Sequence changes in an antibody Fv modelled against a FixH family protein

The site on the FixH family protein of Poseidonibacter lekithochrous posed a mixed chemical problem. Its strands and loops placed hydrophobic side chains among lysines, arginines and a few acidic residues, so a binder had to cover nonpolar surface without burying unpaired charges. All structures and shifts in binding described here came from computation, and none was checked by experiment.

Target sequence: MKILTNILLVSVLGLGFAQAKDKDYSASIEGEQALKVGVNQINVSIKSKTIPVYNADVKLKVFQENNKIMTYKTKKINKEGKYVFNVNLEQKGTYNYLLSYKRMGGVIHRVRGDWEVR

Starting Fv: VH: EVQLVESGGGLVQPGGSLRLSCAASGFTFSSYGMSWVRQAPGKGLEWVSLIRRSGGSTYYADSVKGRFTISRDNSKNTLYLQMNSLRAEDTAVYYCARGTSSPFDNFFGVWGQGTLVTVSS VL: DIQMTQSPSSLSASVGDRVTITCQASQDIDDDLNWYQQKPGKAPKLLIYDYENLATGVPSRFSGSGSGTDFTFTISSLQPEDIATYYCQQKDDHLWTFGQGTKVEIK

A model of the two together, with the target as the first chain:
């Protein structure tokens, strides 16, 4: 007696890191209200629409005119769902920042802004 | 429309000097880093120098350091390259290239047509 | 110094072929790698910035990938207008370096 098994074969094309269409991504940054000379904790929350993104490569570049670009990287998210950076701001004044993030196989997303350290 | 137009190229003897200019139009020149990139005949692209938008920070390839000086006059929307102690290997088309308005971006999105410098020994 | 090595230095392919060019940095450059196209007699044109992002108006047949020291530029279906020399370019804090270029021709 043969058992007839109907297996629905879902064909998954192994395209590796194919470039899919962009999703709506957003990032929010905390710790900007109380920036001081010295080490500052900056927390970043990343979402695809409303869904938190947990395993992104996250990079933060910080620049002040006539100084070297400072680069911070993390893949680690804390228990509050935030990527945490300890940013050393050695002088008062205006800093430019570039936040970059992506998931494996995804496109890189960038957020630009300025910080004022008083 | 955004344009970069180089001028000042020509024939010069080894050991001589030459000053290149790049006239910019169609954008806020003072908001962008600017660069010189050269290409020897039949050869690849070689970065030469970059100046940040404030003019306070300048960078040079080792091959030209100490001989070339990049500068800018934001009131005239003009980038300059002063080339001293010229050598035969400096023979190239020199391109003016616009960087970005941010110190973090490292690409050149707008290029001029180039001006030829020939250093004949 | 960071040195950029492109491979191959030249190639010939047919219209519709997939073309792949590699660029290897002598040390880790993060994602700070760009790709340019230069057609004969013309100034270079930016195609891809930060290793994978298409510049405005660039056709989707162009793509970039890679990380660290090894980067790849791909034309998924070669077109006659893609005859050009292609350059990778990286930035360290103090140096902007181009690869030696890859000349792409049609058979």
């Amino acid at each position: 007696m043969k058992i007839l098994t109907n297996i629905l074969l879902v064909s998954v094309l192994g395209l590796g890191f194919a470039q899919a269409k962009d999703k709506d991504y957003s990032a929010s940054i905390e710790g900007e209200q109380a920036l001081k000379v010295g080490v500052n904790q900056i927390n970043v929350s990343i979402k695809s629409k409303t869904i938190p993104v947990y395993n992104a490569d996250v990079k933060l570049k910080v620049f002040q005119e006539n100084n070297k670009i400072m680069t911070y990287k993390t893949k680690k998210i804390n228990k509050e769902g935030k990527y945490v950076f300890n940013v050393n701001l050695e002088q008062k004044g205006t800093y430019n920042y570039l936040l970059s993030y992506k998931r494996m196989g995804g496109v890189i997303h960038r957020v630009r802004g300025d910080w004022e350290v008083r | 429309e955004v344009q970069l137009v180089e001028s000042g190229g020509g024939l010069v003897q080894p050991g001589g000097s030459l000053r290149l200019s790049c006239a910019a139009s169609g954008f806020t020149f003072s908001s962008y880093g600017m660069s010189w990139v050269r290409q020897a005949p039949g050869k690849g692209l070689e970065w030469v120098s970059l100046i940040r938008r404030s003019g306070g920070s300048t960078y040079y390839a080792d091959s030209v350091k100490g001989r070339f000086t990049i500068s800018r006059d934001n009131s005239k929307n003009t980038l300059y390259l002063q080339m001293n102690s010229l050598r035969a290997e400096d023979t190239a088309v020199y391109y003016c290239a616009r960087g970005t308005s941010s110190p973090f971006d490292n690409f050149f999105g707008v290029w001029g047509q180039g001006t030829l410098v020939t250093v004949s020994s | 110094d960071i040195q950029m090595t492109q491979s191959p230095s030249s190639l010939s392919a047919s219209v519709g072929d997939r073309v792949t060019i590699t660029c290897q940095a002598s040390q880790d450059i993060d994602d700070d790698l760009n790709w340019y196209q230069q057609k004969p007699g013309k100034a270079p044109k930016l195609l891809i910035y930060d290793y994978e992002n298409l510049a405005t108006g660039v056709p989707s047949r162009f793509s970039g990938s890679g990380s660290g020291t090894d980067f790849t530029f791909t034309i998924s279906s070669l077109q006659p207008e893609d005859i050009a020399t292609y350059y990778c370019q990286q930035k360290d804090d103090h140096l902007w370096t181009f690869g030696q270029g890859t000349k792409v021709e049609i058979k």

Residues were numbered sequentially along each chain, not by an antibody scheme. Each step was compared with the reference, the best design up to that point.

1. Heavy-chain p.Ser54Arg and light-chain p.Asp93Leu were expected to reduce affinity. Heavy-chain Ser54, in CDR-H2, had hydrogen-bonded to target Glu65, while light-chain Asp93, in CDR-L3, had grazed target Lys68 and Ile69. The variant could not be placed reliably on the target, so the cause remained unclear. The starting design stayed the reference.

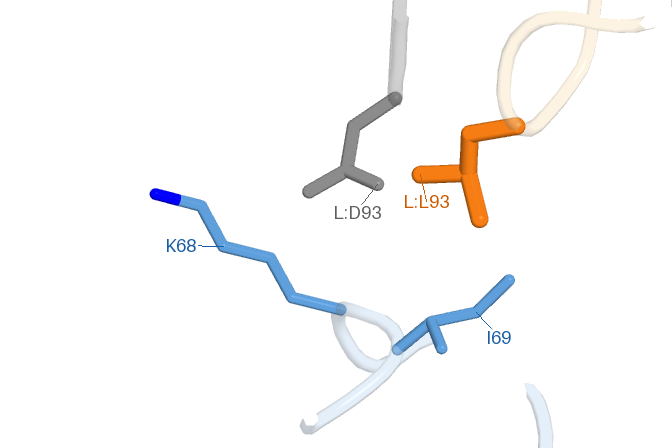
Light-chain p.Asp93Leu is shown beside target Lys68 and Ile69, with the old side chain gray, the new one orange and target residues blue. Only one of the repeated predictions is pictured each time, with dashes for its possible hydrogen bonds; the description keeps to bonds found in a majority of the models.

2. With heavy-chain p.Arg52Ile and p.Phe104Trp and light-chain p.Asp50Gln and p.Asp93Gln, predicted affinity fell. Heavy-chain Phe104, in CDR-H3, had nestled among target Phe63, Ile69, Leu98 and their neighbours. Heavy-chain Arg52 had rested against target Phe63, and light-chain Asp50, in CDR-L2, had formed a salt bridge with target Arg110. No dependable complex emerged, leaving crowding by tryptophan and lost charge pairing as conjectures. The set was discarded.

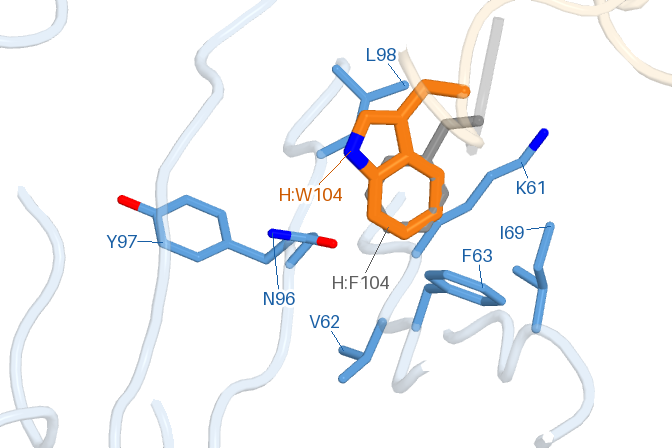
Heavy-chain p.Phe104Trp is shown among target residues including Phe63, Ile69 and Leu98.

3. Heavy-chain p.Gly33Ser and p.Phe107Tyr with light-chain p.Asp31Gly were expected to enhance affinity. Neither heavy-chain position held a steady target contact, and light-chain position 31 remained peripheral. The Fv shifted, however: light-chain Asp28 gained a salt bridge to target Lys102, while light-chain Asp30 and Tyr51 gained backbone-mediated hydrogen bonds with target Arg110 and Ile108, respectively. Glycine may have let CDR-L1 settle differently, but no change was isolated. All three entered the reference.

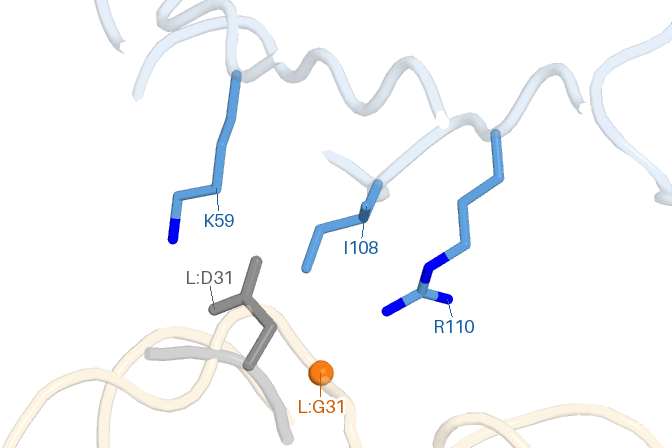
Light-chain p.Asp31Gly is shown with target Lys59, Ile108 and Arg110.

4. Heavy-chain p.Ser57Thr with light-chain p.Asp30Gly and p.Leu95Pro left predicted affinity about level. The pose moved, and salt bridges from light-chain Asp30 to target Lys59 and from light-chain Asp50 to target Arg110 disappeared. Light-chain Asp32 and Asp92 took over pairing with target Lys59, possibly offsetting the losses. The reference was retained.

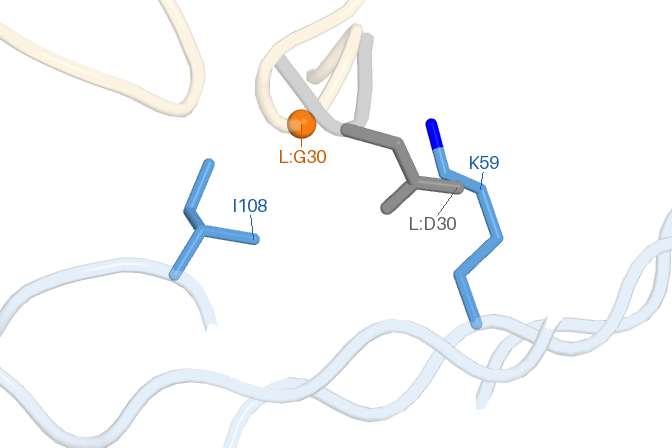
Light-chain p.Asp30Gly is shown near target Lys59 and Ile108, with the old binder laid onto the new pose.

5. After heavy-chain p.Arg52Asn and light-chain p.Asp50Ile and p.Asp93Ile, predicted affinity fell. Isoleucine could not reproduce the salt bridge from light-chain Asp50 to target Arg110, and asparagine offered less reach than arginine toward target Phe63. Either might have mattered, but the modelled placement was too uncertain to tell. None was kept.

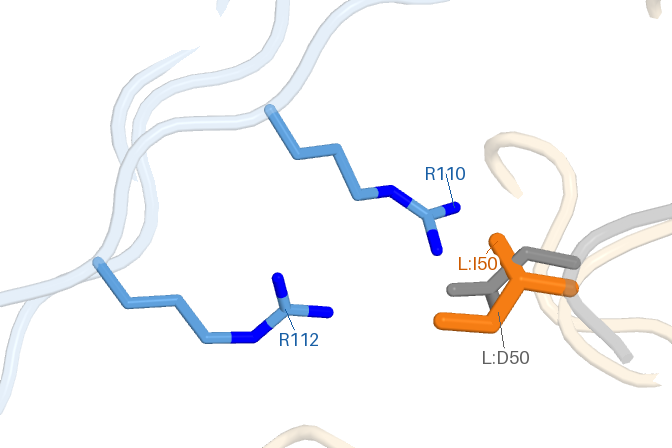
Light-chain p.Asp50Ile is shown with target Arg110 and Arg112.

6. Light-chain p.Asp32Glu alone made little difference to predicted affinity. The CDR-L1 aspartate had bridged target Lys61 and Arg110, whereas the longer glutamate paired only with Lys61. Light-chain Asp50 also lost its bridge to target Arg110. The extra reach brought no evident benefit here, and the reference stood.

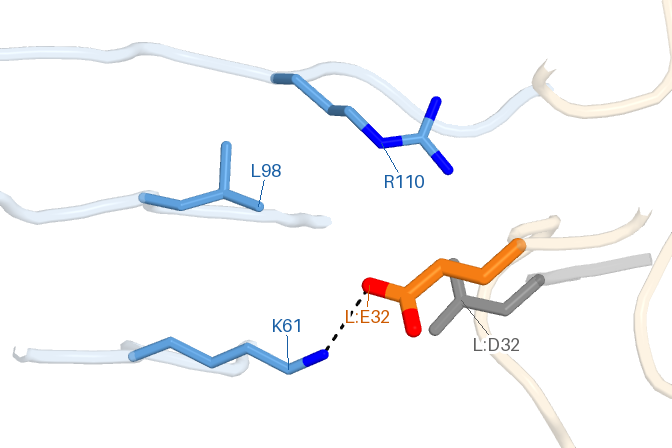
Light-chain p.Asp32Glu is shown with target Lys61, Leu98 and Arg110.

7. When heavy-chain p.Ser57Thr accompanied light-chain p.Asp32Glu, p.Glu52Lys and p.Lys91Tyr, predicted affinity rose. Light-chain Glu32 paired with target Lys59 and Lys61, light-chain Lys52 lay more closely against target Val107, and light-chain Asp93 settled against target Ile69. Heavy-chain Thr57 only skimmed target Asn66 and Asn67. Light-chain Tyr91 made no steady contact, although removing a lysine near this basic surface may have helped. The changes were carried forward together, with the credit unresolved.

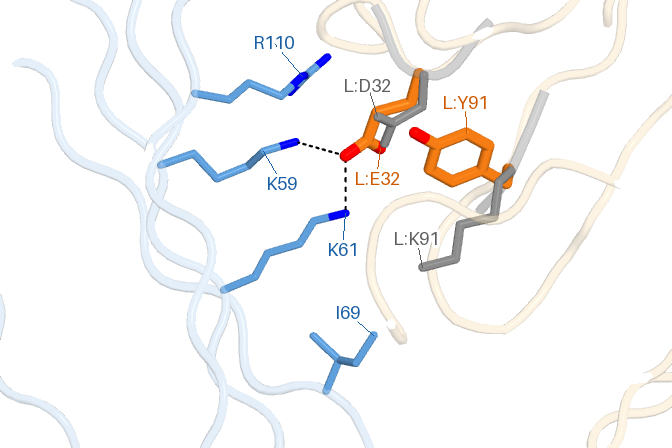
Light-chain p.Asp32Glu and p.Lys91Tyr are shown with target Lys59, Lys61, Ile69 and Arg110.

8. Heavy-chain p.Arg53Leu with light-chain p.Trp96Leu was expected to enhance affinity. Neither leucine engaged the target steadily, and target Glu65 lost its salt bridge with heavy-chain Arg53 and its hydrogen bond with heavy-chain Ser54. In exchange, heavy-chain Arg52 paired with that glutamate and lay against both it and target Phe63. An arginine supplying charge and surface contact together may have been the more useful partner. Both changes were kept.

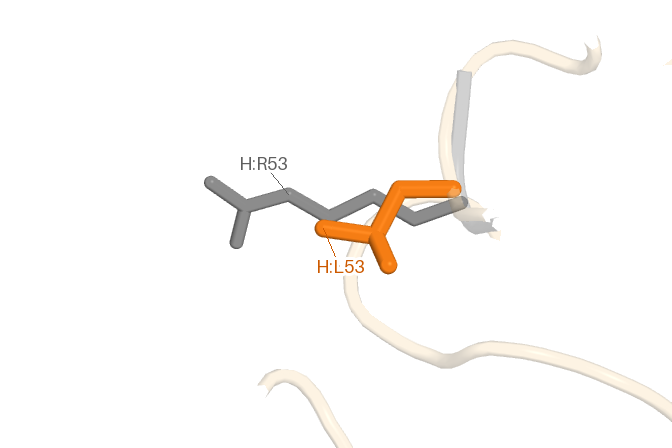
Heavy-chain p.Arg53Leu is shown with the old binder laid onto the new pose and no target residue close enough to draw.

9. Heavy-chain p.Pro103Ile and p.Asp105Tyr with light-chain p.Asp92Trp lowered predicted affinity. Heavy-chain Ile103 kept proline's contacts with target Phe63 and Asn96. Heavy-chain Tyr105 and light-chain Trp92 replaced salt bridges to target Arg112 and Lys61, respectively, with surface contact and hydrogen bonds, while heavy-chain Phe104 lost target Ile69. Aromatic bulk seemed a poor exchange for charge, although losing proline could also have loosened CDR-H3. The set was dropped.

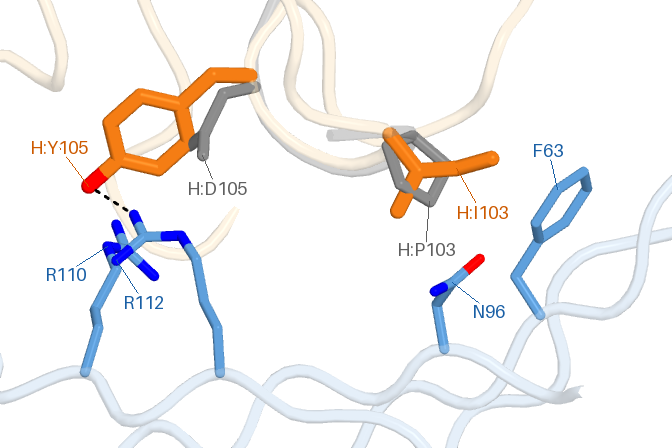
Heavy-chain p.Pro103Ile and p.Asp105Tyr are shown with target Phe63, Asn96, Arg110 and Arg112.

10. With heavy-chain p.Phe104Tyr and light-chain p.Asp50Leu, predicted affinity fell sharply. The tyrosine hydrogen-bonded to the backbone of target Gly113 but gave up target Lys61, Val62, Phe63 and Ile69, suggesting that its hydroxyl drew the ring off part of the hydrophobic patch. The leucine still touched target Arg110 but could not pair with its charge. These costs were not separated, and neither change was kept.

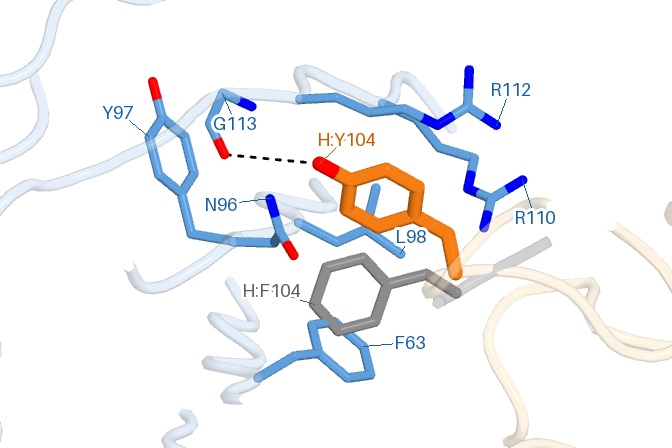
Heavy-chain p.Phe104Tyr is shown among target residues including Phe63, Leu98, Arg112 and Gly113.

11. Light-chain p.Leu95Pro alone was expected to enhance affinity. Neither residue contacted the target steadily, but nearby light-chain Asp92 gained a salt bridge to target Lys59, while some light-chain contacts with target Ile108 and Arg110 lapsed. Proline may have restrained CDR-L3 in a useful shape. Any such benefit apparently depended on context, since step 4 had included it without a net gain. This variant became the reference.

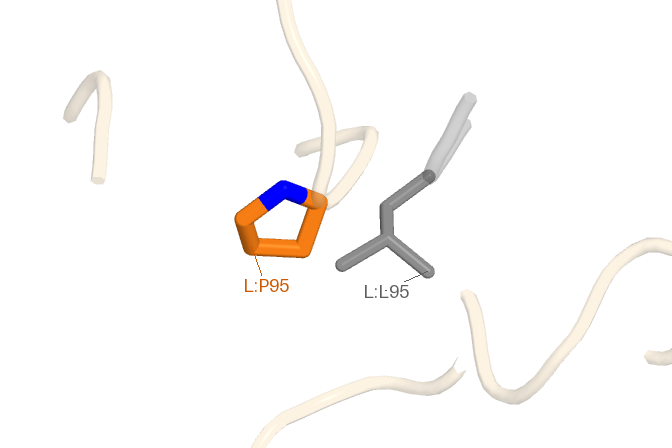
Light-chain p.Leu95Pro is shown with no target residue close enough to draw.

12. Light-chain p.Asp30Gly left predicted affinity essentially unchanged. Salt bridges to target Lys59 and Lys102 and a backbone hydrogen bond to target Arg110 were lost. As the pose shifted, light-chain Glu32 picked up target Lys59 and Arg110, suggesting that neighbouring acids could cover for each other. The reference kept its aspartate.

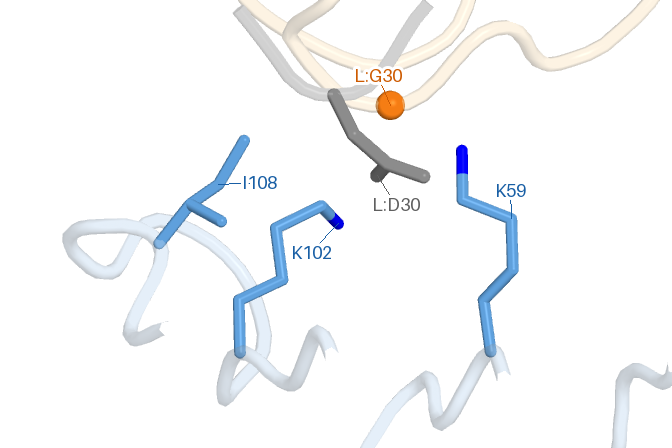
Light-chain p.Asp30Gly is shown with target Lys59, Lys102 and Ile108.

13. On combining heavy-chain p.Gly109Ser with light-chain p.Asp30Gly, predicted affinity held roughly steady. Heavy-chain position 109, in CDR-H3, had no lasting target contact in either form. Light-chain Glu32 again acquired target Lys59 and Arg110, consistent with the same compensation. Neither change was adopted.

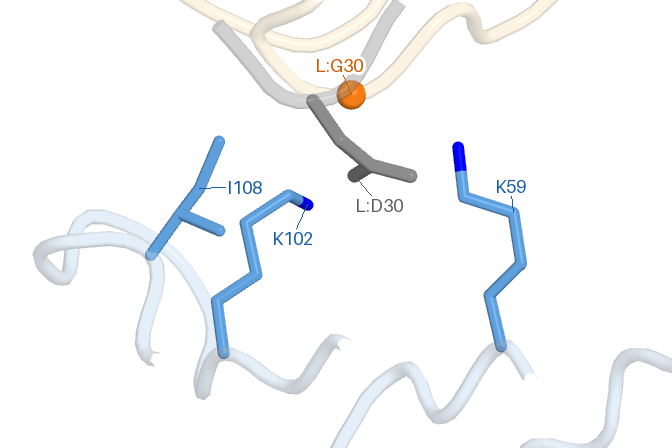
Light-chain p.Asp30Gly is shown in this variant beside target Lys59, Lys102 and Ile108.

14. Heavy-chain p.Tyr59His with light-chain p.Asp30Glu and p.Tyr91Phe was expected to reduce affinity. The histidine lost tyrosine's glancing contacts with target Phe63, Asn67 and Ile69. Light-chain Glu30 kept the salt bridge to target Lys102 but not to Lys59, and light-chain Phe91 brushed target Lys61 as before. Because glycine had been tolerated at light-chain position 30, the lost bridge was a weak explanation, and the contacts offered no clear alternative. The reference stood.

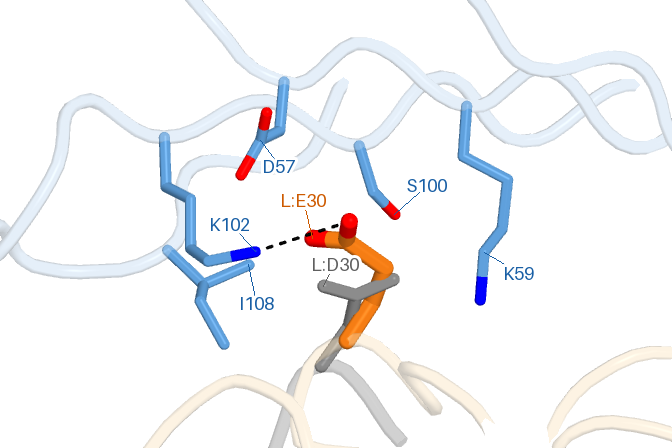
Light-chain p.Asp30Glu is shown near target residues including Asp57, Lys59 and Lys102.

15. With heavy-chain p.Thr57Ser and light-chain p.Glu32Asp, p.Lys52Glu and p.Tyr91Lys, predicted affinity fell steeply. These changes reversed step 7. Heavy-chain Ser57 kept the hydrogen bonds that threonine by now made to target Glu65 and the Asn66 backbone, but lost contact with target Phe63, plausibly for want of a methyl group. Light-chain Asp32 gained a bridge to target Arg110 as light-chain Asp50 lost its own. The result supported the step 7 residues as a group, and they were retained.

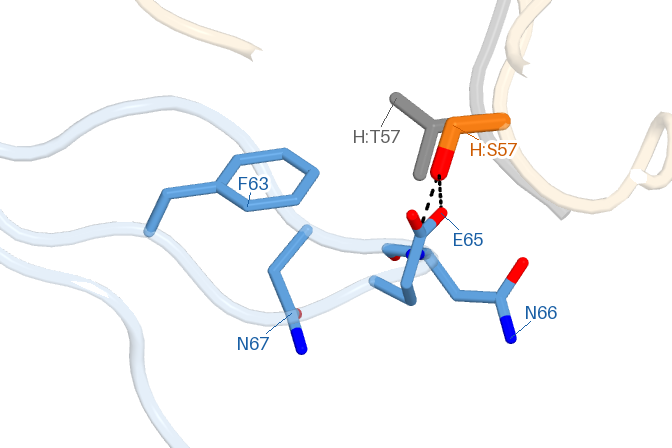
Heavy-chain p.Thr57Ser is shown with target Phe63, Glu65, Asn66 and Asn67.

The best design was that of step 11, which also carried the changes from steps 3, 7 and 8. Its predicted affinity was far above that of the starting Fv, and its interface was modelled with confidence.

Final Fv: VH: EVQLVESGGGLVQPGGSLRLSCAASGFTFSSYSMSWVRQAPGKGLEWVSLIRLSGGTTYYADSVKGRFTISRDNSKNTLYLQMNSLRAEDTAVYYCARGTSSPFDNYFGVWGQGTLVTVSS VL: DIQMTQSPSSLSASVGDRVTITCQASQDIDGELNWYQQKPGKAPKLLIYDYKNLATGVPSRFSGSGSGTDFTFTISSLQPEDIATYYCQQYDDHPLTFGQGTKVEIK

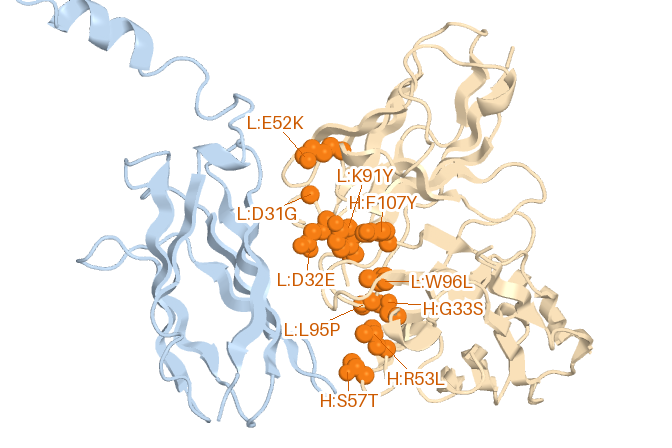
The final complex is shown with the target pale blue, the binder pale orange and side chains differing from the start as orange spheres.

Overall, the predictions favored a hydrophobic centre flanked by complementary charges. Heavy-chain Phe104 and Pro103 covered the patch around target Phe63, while heavy-chain Arg52 and Thr57 combined contact with that ring and polar bonds to target Glu65. Acidic side chains suited the basic residues: heavy-chain Asp105 met target Arg112, light-chain Asp50 met target Arg110, and light-chain Glu32 and Asp92 together served target Lys59 and Lys61. Light-chain Asp30 appeared dispensable, whereas light-chain Pro95 helped without steady contact. The predictions disfavored designs with a larger or more polar ring at heavy-chain position 104, or with neutral replacements for heavy-chain Arg52 or Asp105 or light-chain Asp50, Asp92 or Asp93, although each of these was tested only alongside other changes.